# Editing a minibinder against MtrA

The binder covered a surface of the DNA-binding response regulator MtrA formed by one helix, the start of another and the loops beside them. Leucine and phenylalanine side chains gave this surface a hydrophobic middle, bordered by serines, asparagines and several acidic residues. All structures and binding effects described here came from computation, and none was measured.

Target sequence: MKKKILVVDDSSSNVLLLQNFLEDEGFDIQVANSGREAIKKAQDFMPDLILLDLMMPGINGIDVMHSISKDIPVIMISANKDPQLVAEAKANGIKSYIQKPIDFDEILNEIAIYIK

Starting binder, 76 residues: MSLAEARELFRMAGFRTPSRRVREKVEEARRRLGERARRILERSRERLREPGLPGYVRQQIAADFLKELQEALAAQ

A model of the two together, with the target as the first chain:
């Protein structure tokens, strides 16, 4: 049974690249291009894990954390280096933080910690 | 556009090896789009030549390249 991952990033190019990579690794992927879409899909798709971009216009990654089930592990991805935002994300219960540029081996290792 | 040229673009952007799905899409684009795929590749390579680009910007350029190929294939 394929594990389900929701990939959230406001860039359609980024979600496409991550989707292609992760599907090739055997995961069932849905994508969201906004925080509002992510909240809805977290409920409807019931993912086993969320890859969540921190910096999105409107509802950002921390706002998404406030609106989804705490049982779903979240790995946050960001180009943002602001340690205060990183600390806030960690305080809100993310499992891991990965800084862009994305290292796909790092992503796979982190995913393996939280889903099998 | 050759598969080798596309692989080099992904390498310049910081990716080690494109996934099988990405390689298949590149090969399809090479076969079906011909010169249009080459023009898309050349625009992306030009963007990557700018010195001092942050790594995440280089990755975005490669992601944009893949998306442009996909859009061009869908428009066939």

The binder met the target through the loop after helix 1, the start of helix 2 and one face of helix 4. Each round edited the incumbent, meaning the best design up to that point, and was compared with it.

## Round 1: F15I/T17I/S19A/K67H

In the binder's loop, F15 lay against target L17 and F104, S19 lay against target F21 and D24, and T17 had no lasting contact. K67, on helix 4, touched target S12 and S13. Predicted affinity was far higher with the four edits, and this design became the incumbent.

I15 and A19 kept their predecessors' partners, I17 found none, and H67 added target L16 to the two serines. Binder R16 lost its salt bridge to target D105, and binder R21 lost contact with target D24. Alanine may have suited the aromatic F21 better than serine did, and the histidine ring may have helped cover L16, but no single edit could be credited.

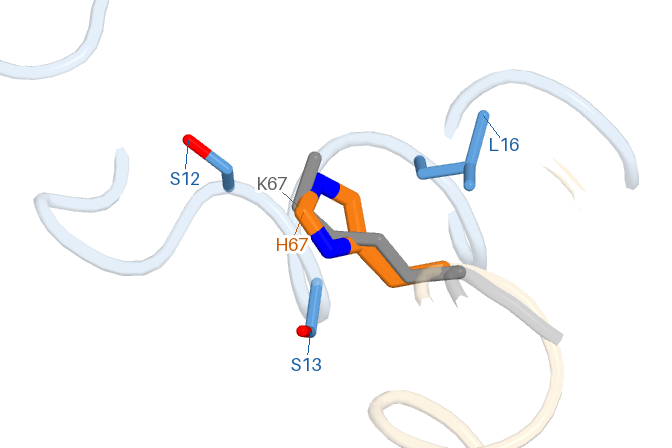
K67H beside target S12, S13 and L16, with the old side chain gray, the new one orange and target residues blue. Dashes in these pictures mark polar contacts in a single prediction; the description keeps to bonds found in a majority of the models.

## Round 2: A19F

Binder A19, the small loop residue resting on target F21 and D24, became phenylalanine. Predicted affinity came out far lower, and the edit was dropped.

F19 made no stable contact with the target. Nearby, binder R20 lost its backbone hydrogen bond to target D24, and binder R21 and V22 came away from target N20. The ring was probably too large for the space and displaced the start of helix 2.

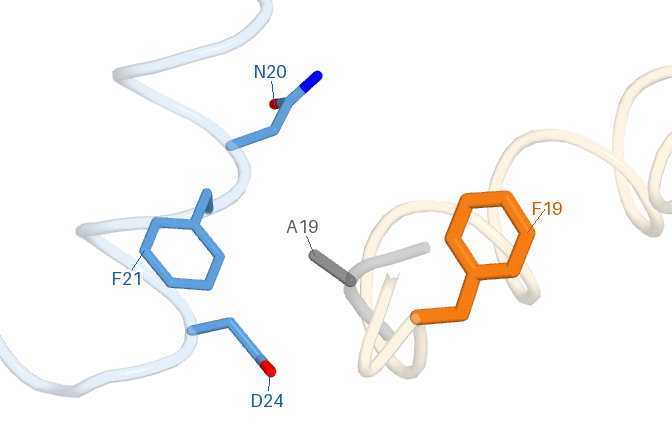
A19F with target N20, F21 and D24.

## Round 3: D64R

On helix 4, binder D64 formed a hydrogen bond with target S13. Replacing it with arginine gave far lower predicted affinity, so the aspartate stayed.

The variant could not be placed on the target with confidence, leaving its contacts unknown. Aspartate offers a short-reach acceptor for a serine hydroxyl, and a long, positively charged donor presumably could not fill that role.

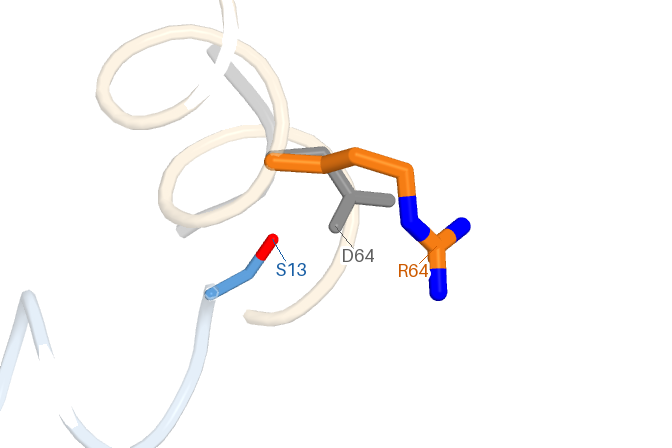
D64R near target S13, with the variant laid onto the incumbent's pose.

## Round 4: Q70N

Binder Q70, which leaned on target L16 from helix 4, was shortened to asparagine. Predicted affinity was about the same, and the incumbent was retained.

N70 still touched L16, suggesting that this contact did not need glutamine's extra methylene.

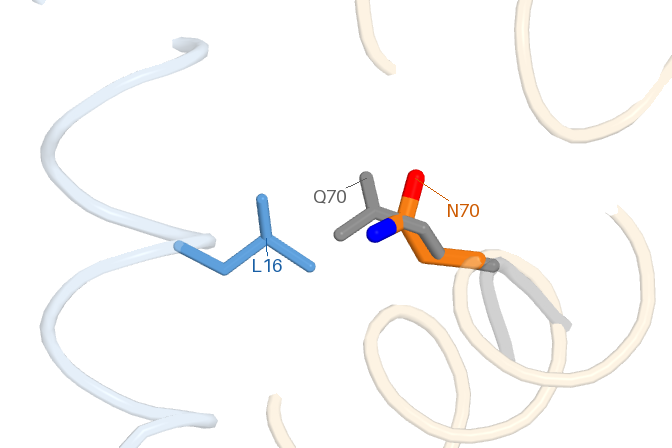
Q70N beside target L16.

## Round 5: A19R/V22H/Q60S/Q70W

Binder A19 touched target F21 and D24, and V22 on helix 2 touched target N20. On helix 4, Q60 hydrogen-bonded to target S11 and N14, while Q70 met target L16. Together, the four replacements left predicted affinity far lower, and none was kept.

No reliable binding arrangement emerged. Arginine may have crowded position 19 as phenylalanine seemed to, and serine was probably too short to reach both partners of Q60. These effects could not be separated from the added bulk at positions 22 and 70.

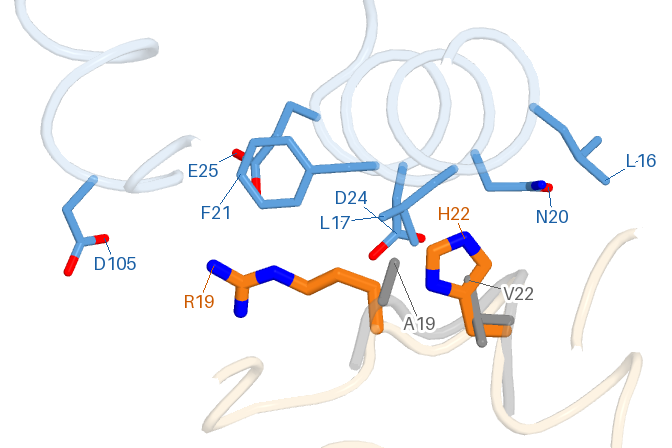
A19R and V22H laid onto the incumbent's pose, among target residues including N20, F21 and D24.

## Round 6: Q59D/Q60A/A63V/D64E

All four edits fell on helix 4. Binder Q59 lay against target P101 and I102 and hydrogen-bonded to the I102 backbone. Q60 bonded to target S11 and N14, A63 sat against target S13 and L17, and D64 bonded to S13. The variant had far lower predicted affinity and was set aside.

Its position on the target was uncertain. Three hydrogen-bonding side chains had changed at once, which plausibly undid the helix's polar attachment. The branched valine may also have fitted poorly where alanine had been.

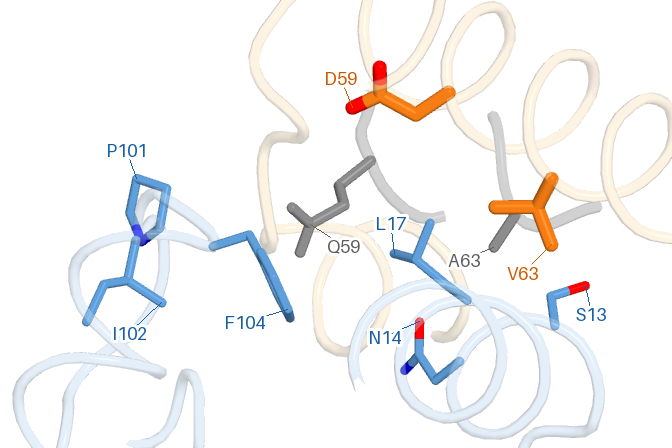
A63V and Q59D with target S13, N14, L17, P101, I102 and F104.

## Round 7: E46A

Binder E46, on helix 3, had no persistent contact with the target. Changing it to alanine left predicted affinity essentially unchanged, and the edit was not carried forward.

A46 also had no lasting partner, consistent with a position that contributed little to the interface.

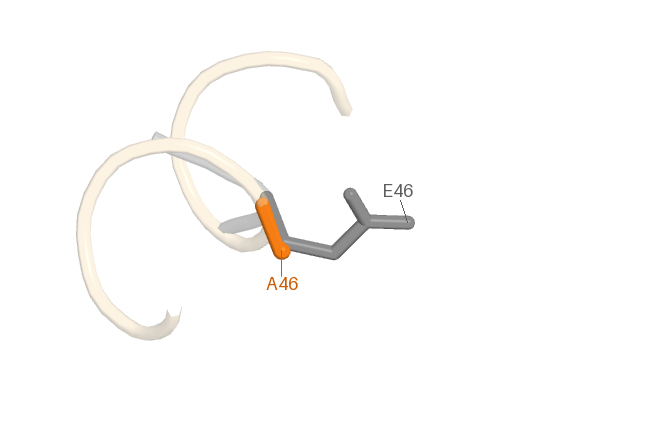
E46A, with no target residue close enough to be drawn.

## Round 8: D64E

This edit lengthened binder D64, the hydrogen-bond partner of target S13, by one methylene while preserving its charge. Predicted affinity was far lower, and the incumbent stood.

E64 only grazed S13, and the hydrogen bond was gone. Negative charge alone therefore seemed insufficient: the carboxylate apparently had to sit at the distance and angle that aspartate provided.

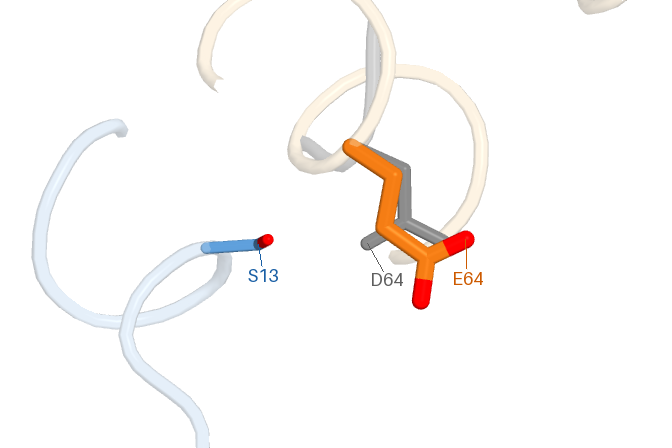
D64E beside target S13.

## Round 9: R20K/V22T/G55A/Q59M

On helix 2, binder R20 held target D24 through a salt bridge and a backbone hydrogen bond, and V22 touched target N20. On helix 4, G55 brushed target P101, while Q59 contacted P101 and I102 and bonded to the latter's backbone. The combination was discarded after giving far lower predicted affinity.

The modelled complex was too uncertain to show contacts. Methionine cannot reproduce glutamine's amide hydrogen bond, and lysine offers fewer bonding geometries than arginine. Either could have mattered, as could the new methyl at position 55 or the hydroxyl at position 22.

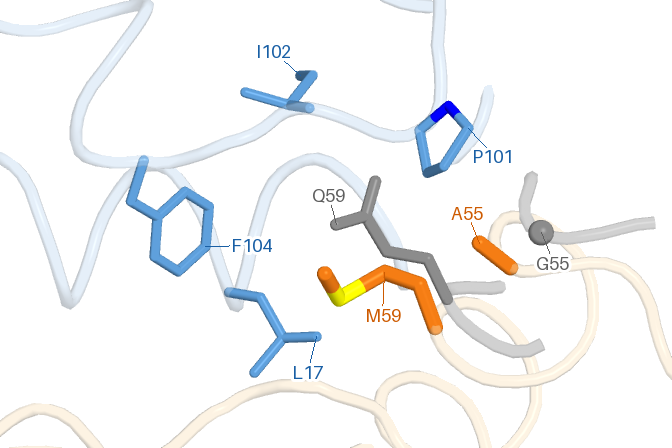
Q59M and G55A with target L17, P101, I102 and F104.

## Round 10: I15F/P18I

In the binder's loop, I15, which touched target L17 and F104, reverted to phenylalanine. P18, which had no stable partner, became isoleucine. Predicted affinity was higher, making this the new incumbent.

F15 reached target I102 as well as L17 and F104, while I18 made no lasting contact. Binder R16 regained its salt bridge to target D105, and binder Y56 lost contact with target P101. The aromatic ring probably filled the hydrophobic patch more fully, although removing proline could also have let the loop settle differently.

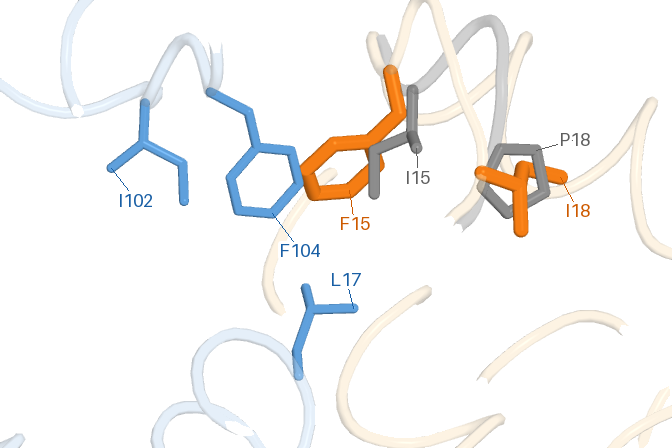
I15F and P18I with target L17, I102 and F104.

## Round 11: Q70N

Binder Q70 still rested on target L16 in the new incumbent and was again changed to asparagine. There was no appreciable change in predicted affinity, and glutamine remained.

As in round 4, N70 preserved the contact, so either amide appeared adequate here.

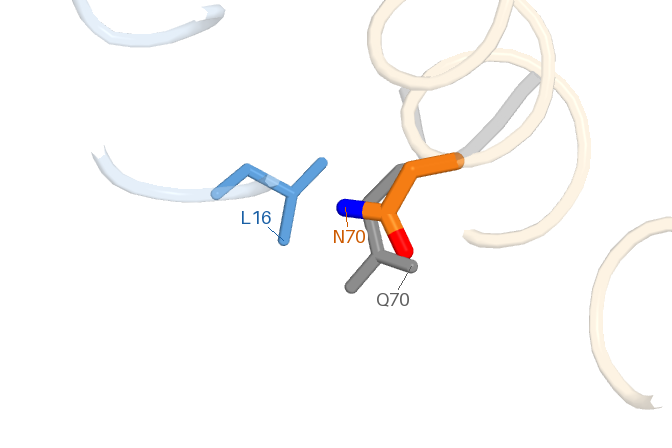
Q70N next to target L16.

## Round 12: D64L

Leucine, similarly branched but nonpolar, replaced binder D64 opposite its hydrogen-bond partner, target S13. The result was far lower predicted affinity, and D64 was kept.

No dependable placement was found. Leucine's side chain cannot accept a hydrogen bond. Taken with the arginine and glutamate variants, this suggested that the position needed both short reach and an acceptor.

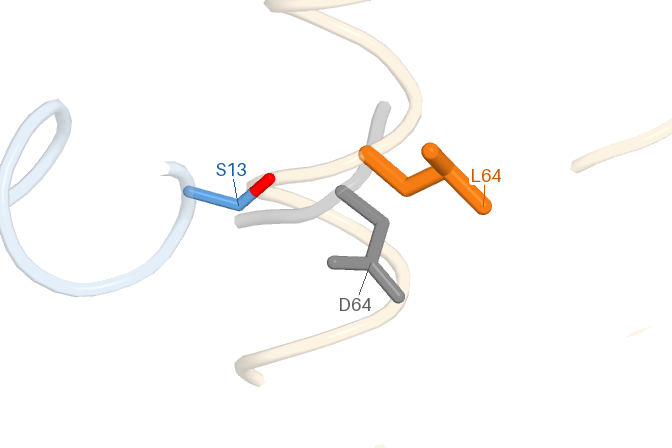
D64L with target S13.

## Round 13: Q60E/L66S

On helix 4, binder Q60 bonded to target S11 and N14, and L66 covered target L16 and L17. With glutamate and serine in their places, predicted affinity was far lower, and neither edit was adopted.

How the variant would sit remained unclear. Glutamate keeps glutamine's shape but gives up its hydrogen-bond donor and adds a charge, while serine removes most of leucine's hydrophobic surface. Both changes may have contributed.

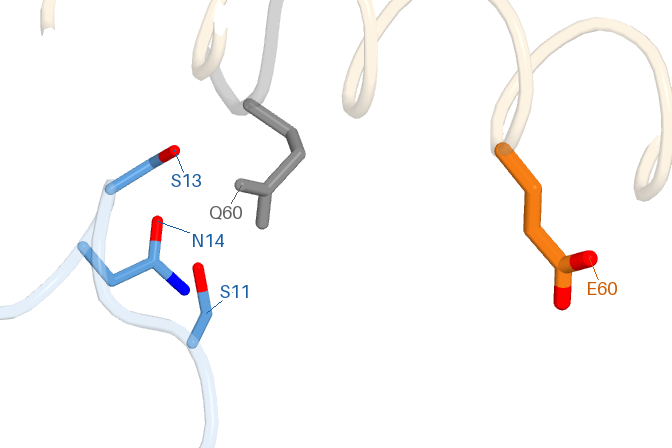
Q60E laid onto the incumbent's pose, with target S11, S13 and N14.

## Round 14: R7E

Binder R7, on helix 1, had no sustained target contact, and this edit reversed its charge. Predicted affinity came out higher, and the variant took over as incumbent.

E7 had no stable partner either, but binder I17 gained contact with target F104, and binder R21 formed a salt bridge with target D24. The effect seemed indirect, perhaps a shift in the loop after helix 1. The contacts did not show how it arose.

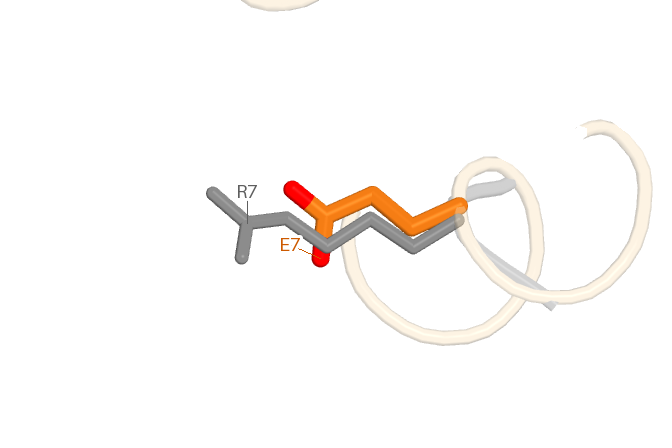
R7E, with no target residue near enough to be shown.

## Round 15: Q60E/H67Q

Both edits lay on helix 4, where binder Q60 bonded to target S11 and N14, and H67 touched target S12, S13 and L16. The pair gave lower predicted affinity and was not kept.

Q67 retained histidine's partners and added a hydrogen bond to S12. E60 lost the glutamine's hydrogen bonds and only skimmed target S13 and N14, while binder R16 lost a salt bridge to target D103. The contacts pointed to Q60E as the likelier cause, though it was never tested alone.

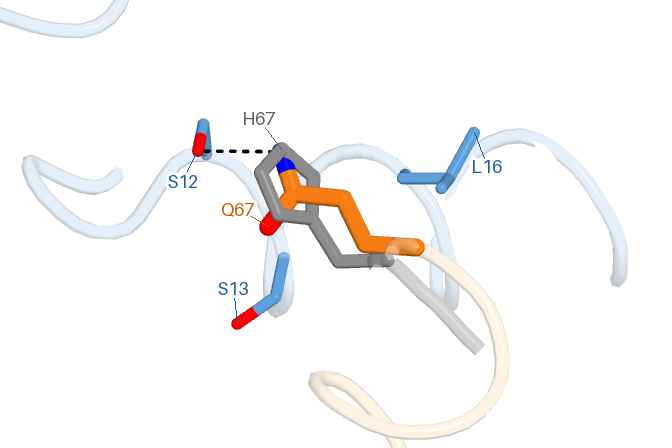
H67Q with target S12, S13 and L16.

## Round 16: R20S/K25N/L66G/H67Y

On helix 2, binder R20 was paired with target D24, and K25 lightly touched target N20. On helix 4, L66 lay over target L16 and L17, and H67 over target S12, S13 and L16. Predicted affinity was far lower after these edits, leaving the incumbent in place.

The variant had no trustworthy bound arrangement. Serine could not form the salt bridge, and glycine both removed a hydrophobic side chain and probably loosened the helix. The share of each edit was unresolved.

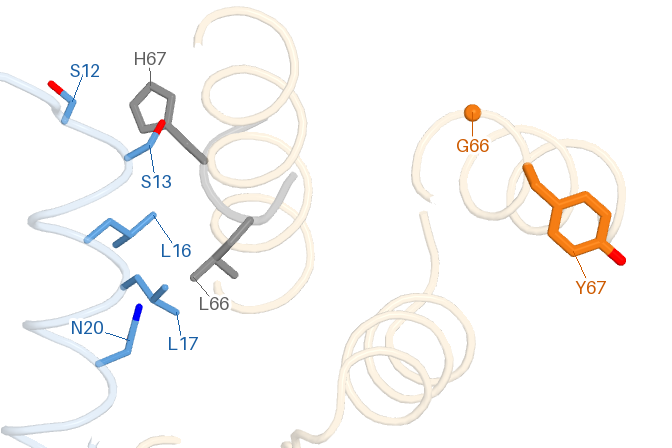
H67Y and L66G laid onto the incumbent's pose, with target S12, S13, L16, L17 and N20.

## The final design

The best design came from round 14 and carried R7E/T17I/P18I/S19A/K67H relative to the start, with position 15 back at phenylalanine. Its predicted affinity was far higher than the starting binder's, and its interface was modelled with confidence.

Final sequence: MSLAEAEELFRMAGFRIIARRVREKVEEARRRLGERARRILERSRERLREPGLPGYVRQQIAADFLHELQEALAAQ

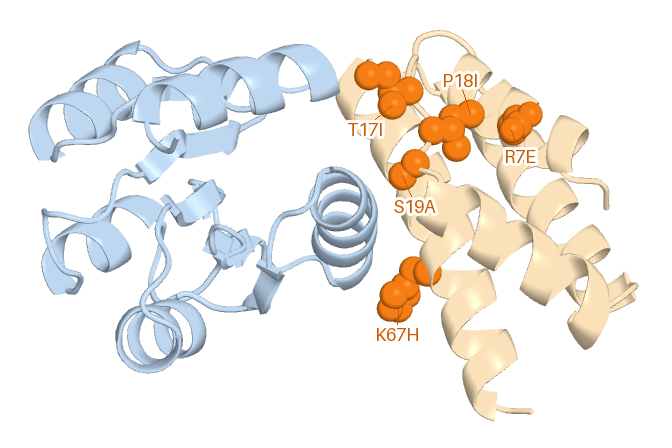
The whole final complex, with the target pale blue, the binder pale orange and side chains that differ from the start as orange spheres.

## What MtrA wanted from a binder

On binder helix 4, the predictions favored precisely placed polar groups. The clearest case was D64 opposite target S13, where a longer acid, a hydrophobic residue and a cation each gave far lower predicted affinity. The best design also kept Q60 for target S11 and N14, Q59 for the target I102 backbone, a small A63, and L66 over target L16 and L17, although these were tested only in combinations. Position 70 accepted either amide.

In the binder's loop and helix 2, the predictions favored a small residue at position 19 and hydrophobic residues at 15 and 17, which together covered target L17, F21, I102 and F104. Binder R16, R20 and R21 paired with the target's acidic border of D103, D105, E23 and D24. Away from the interface, glutamate was preferred to arginine at binder position 7.

The predictions argued against bulk at position 19, against replacing D64, and against combinations that removed the helix 4 hydrogen bonds, the L66 side chain or the R20 salt bridge.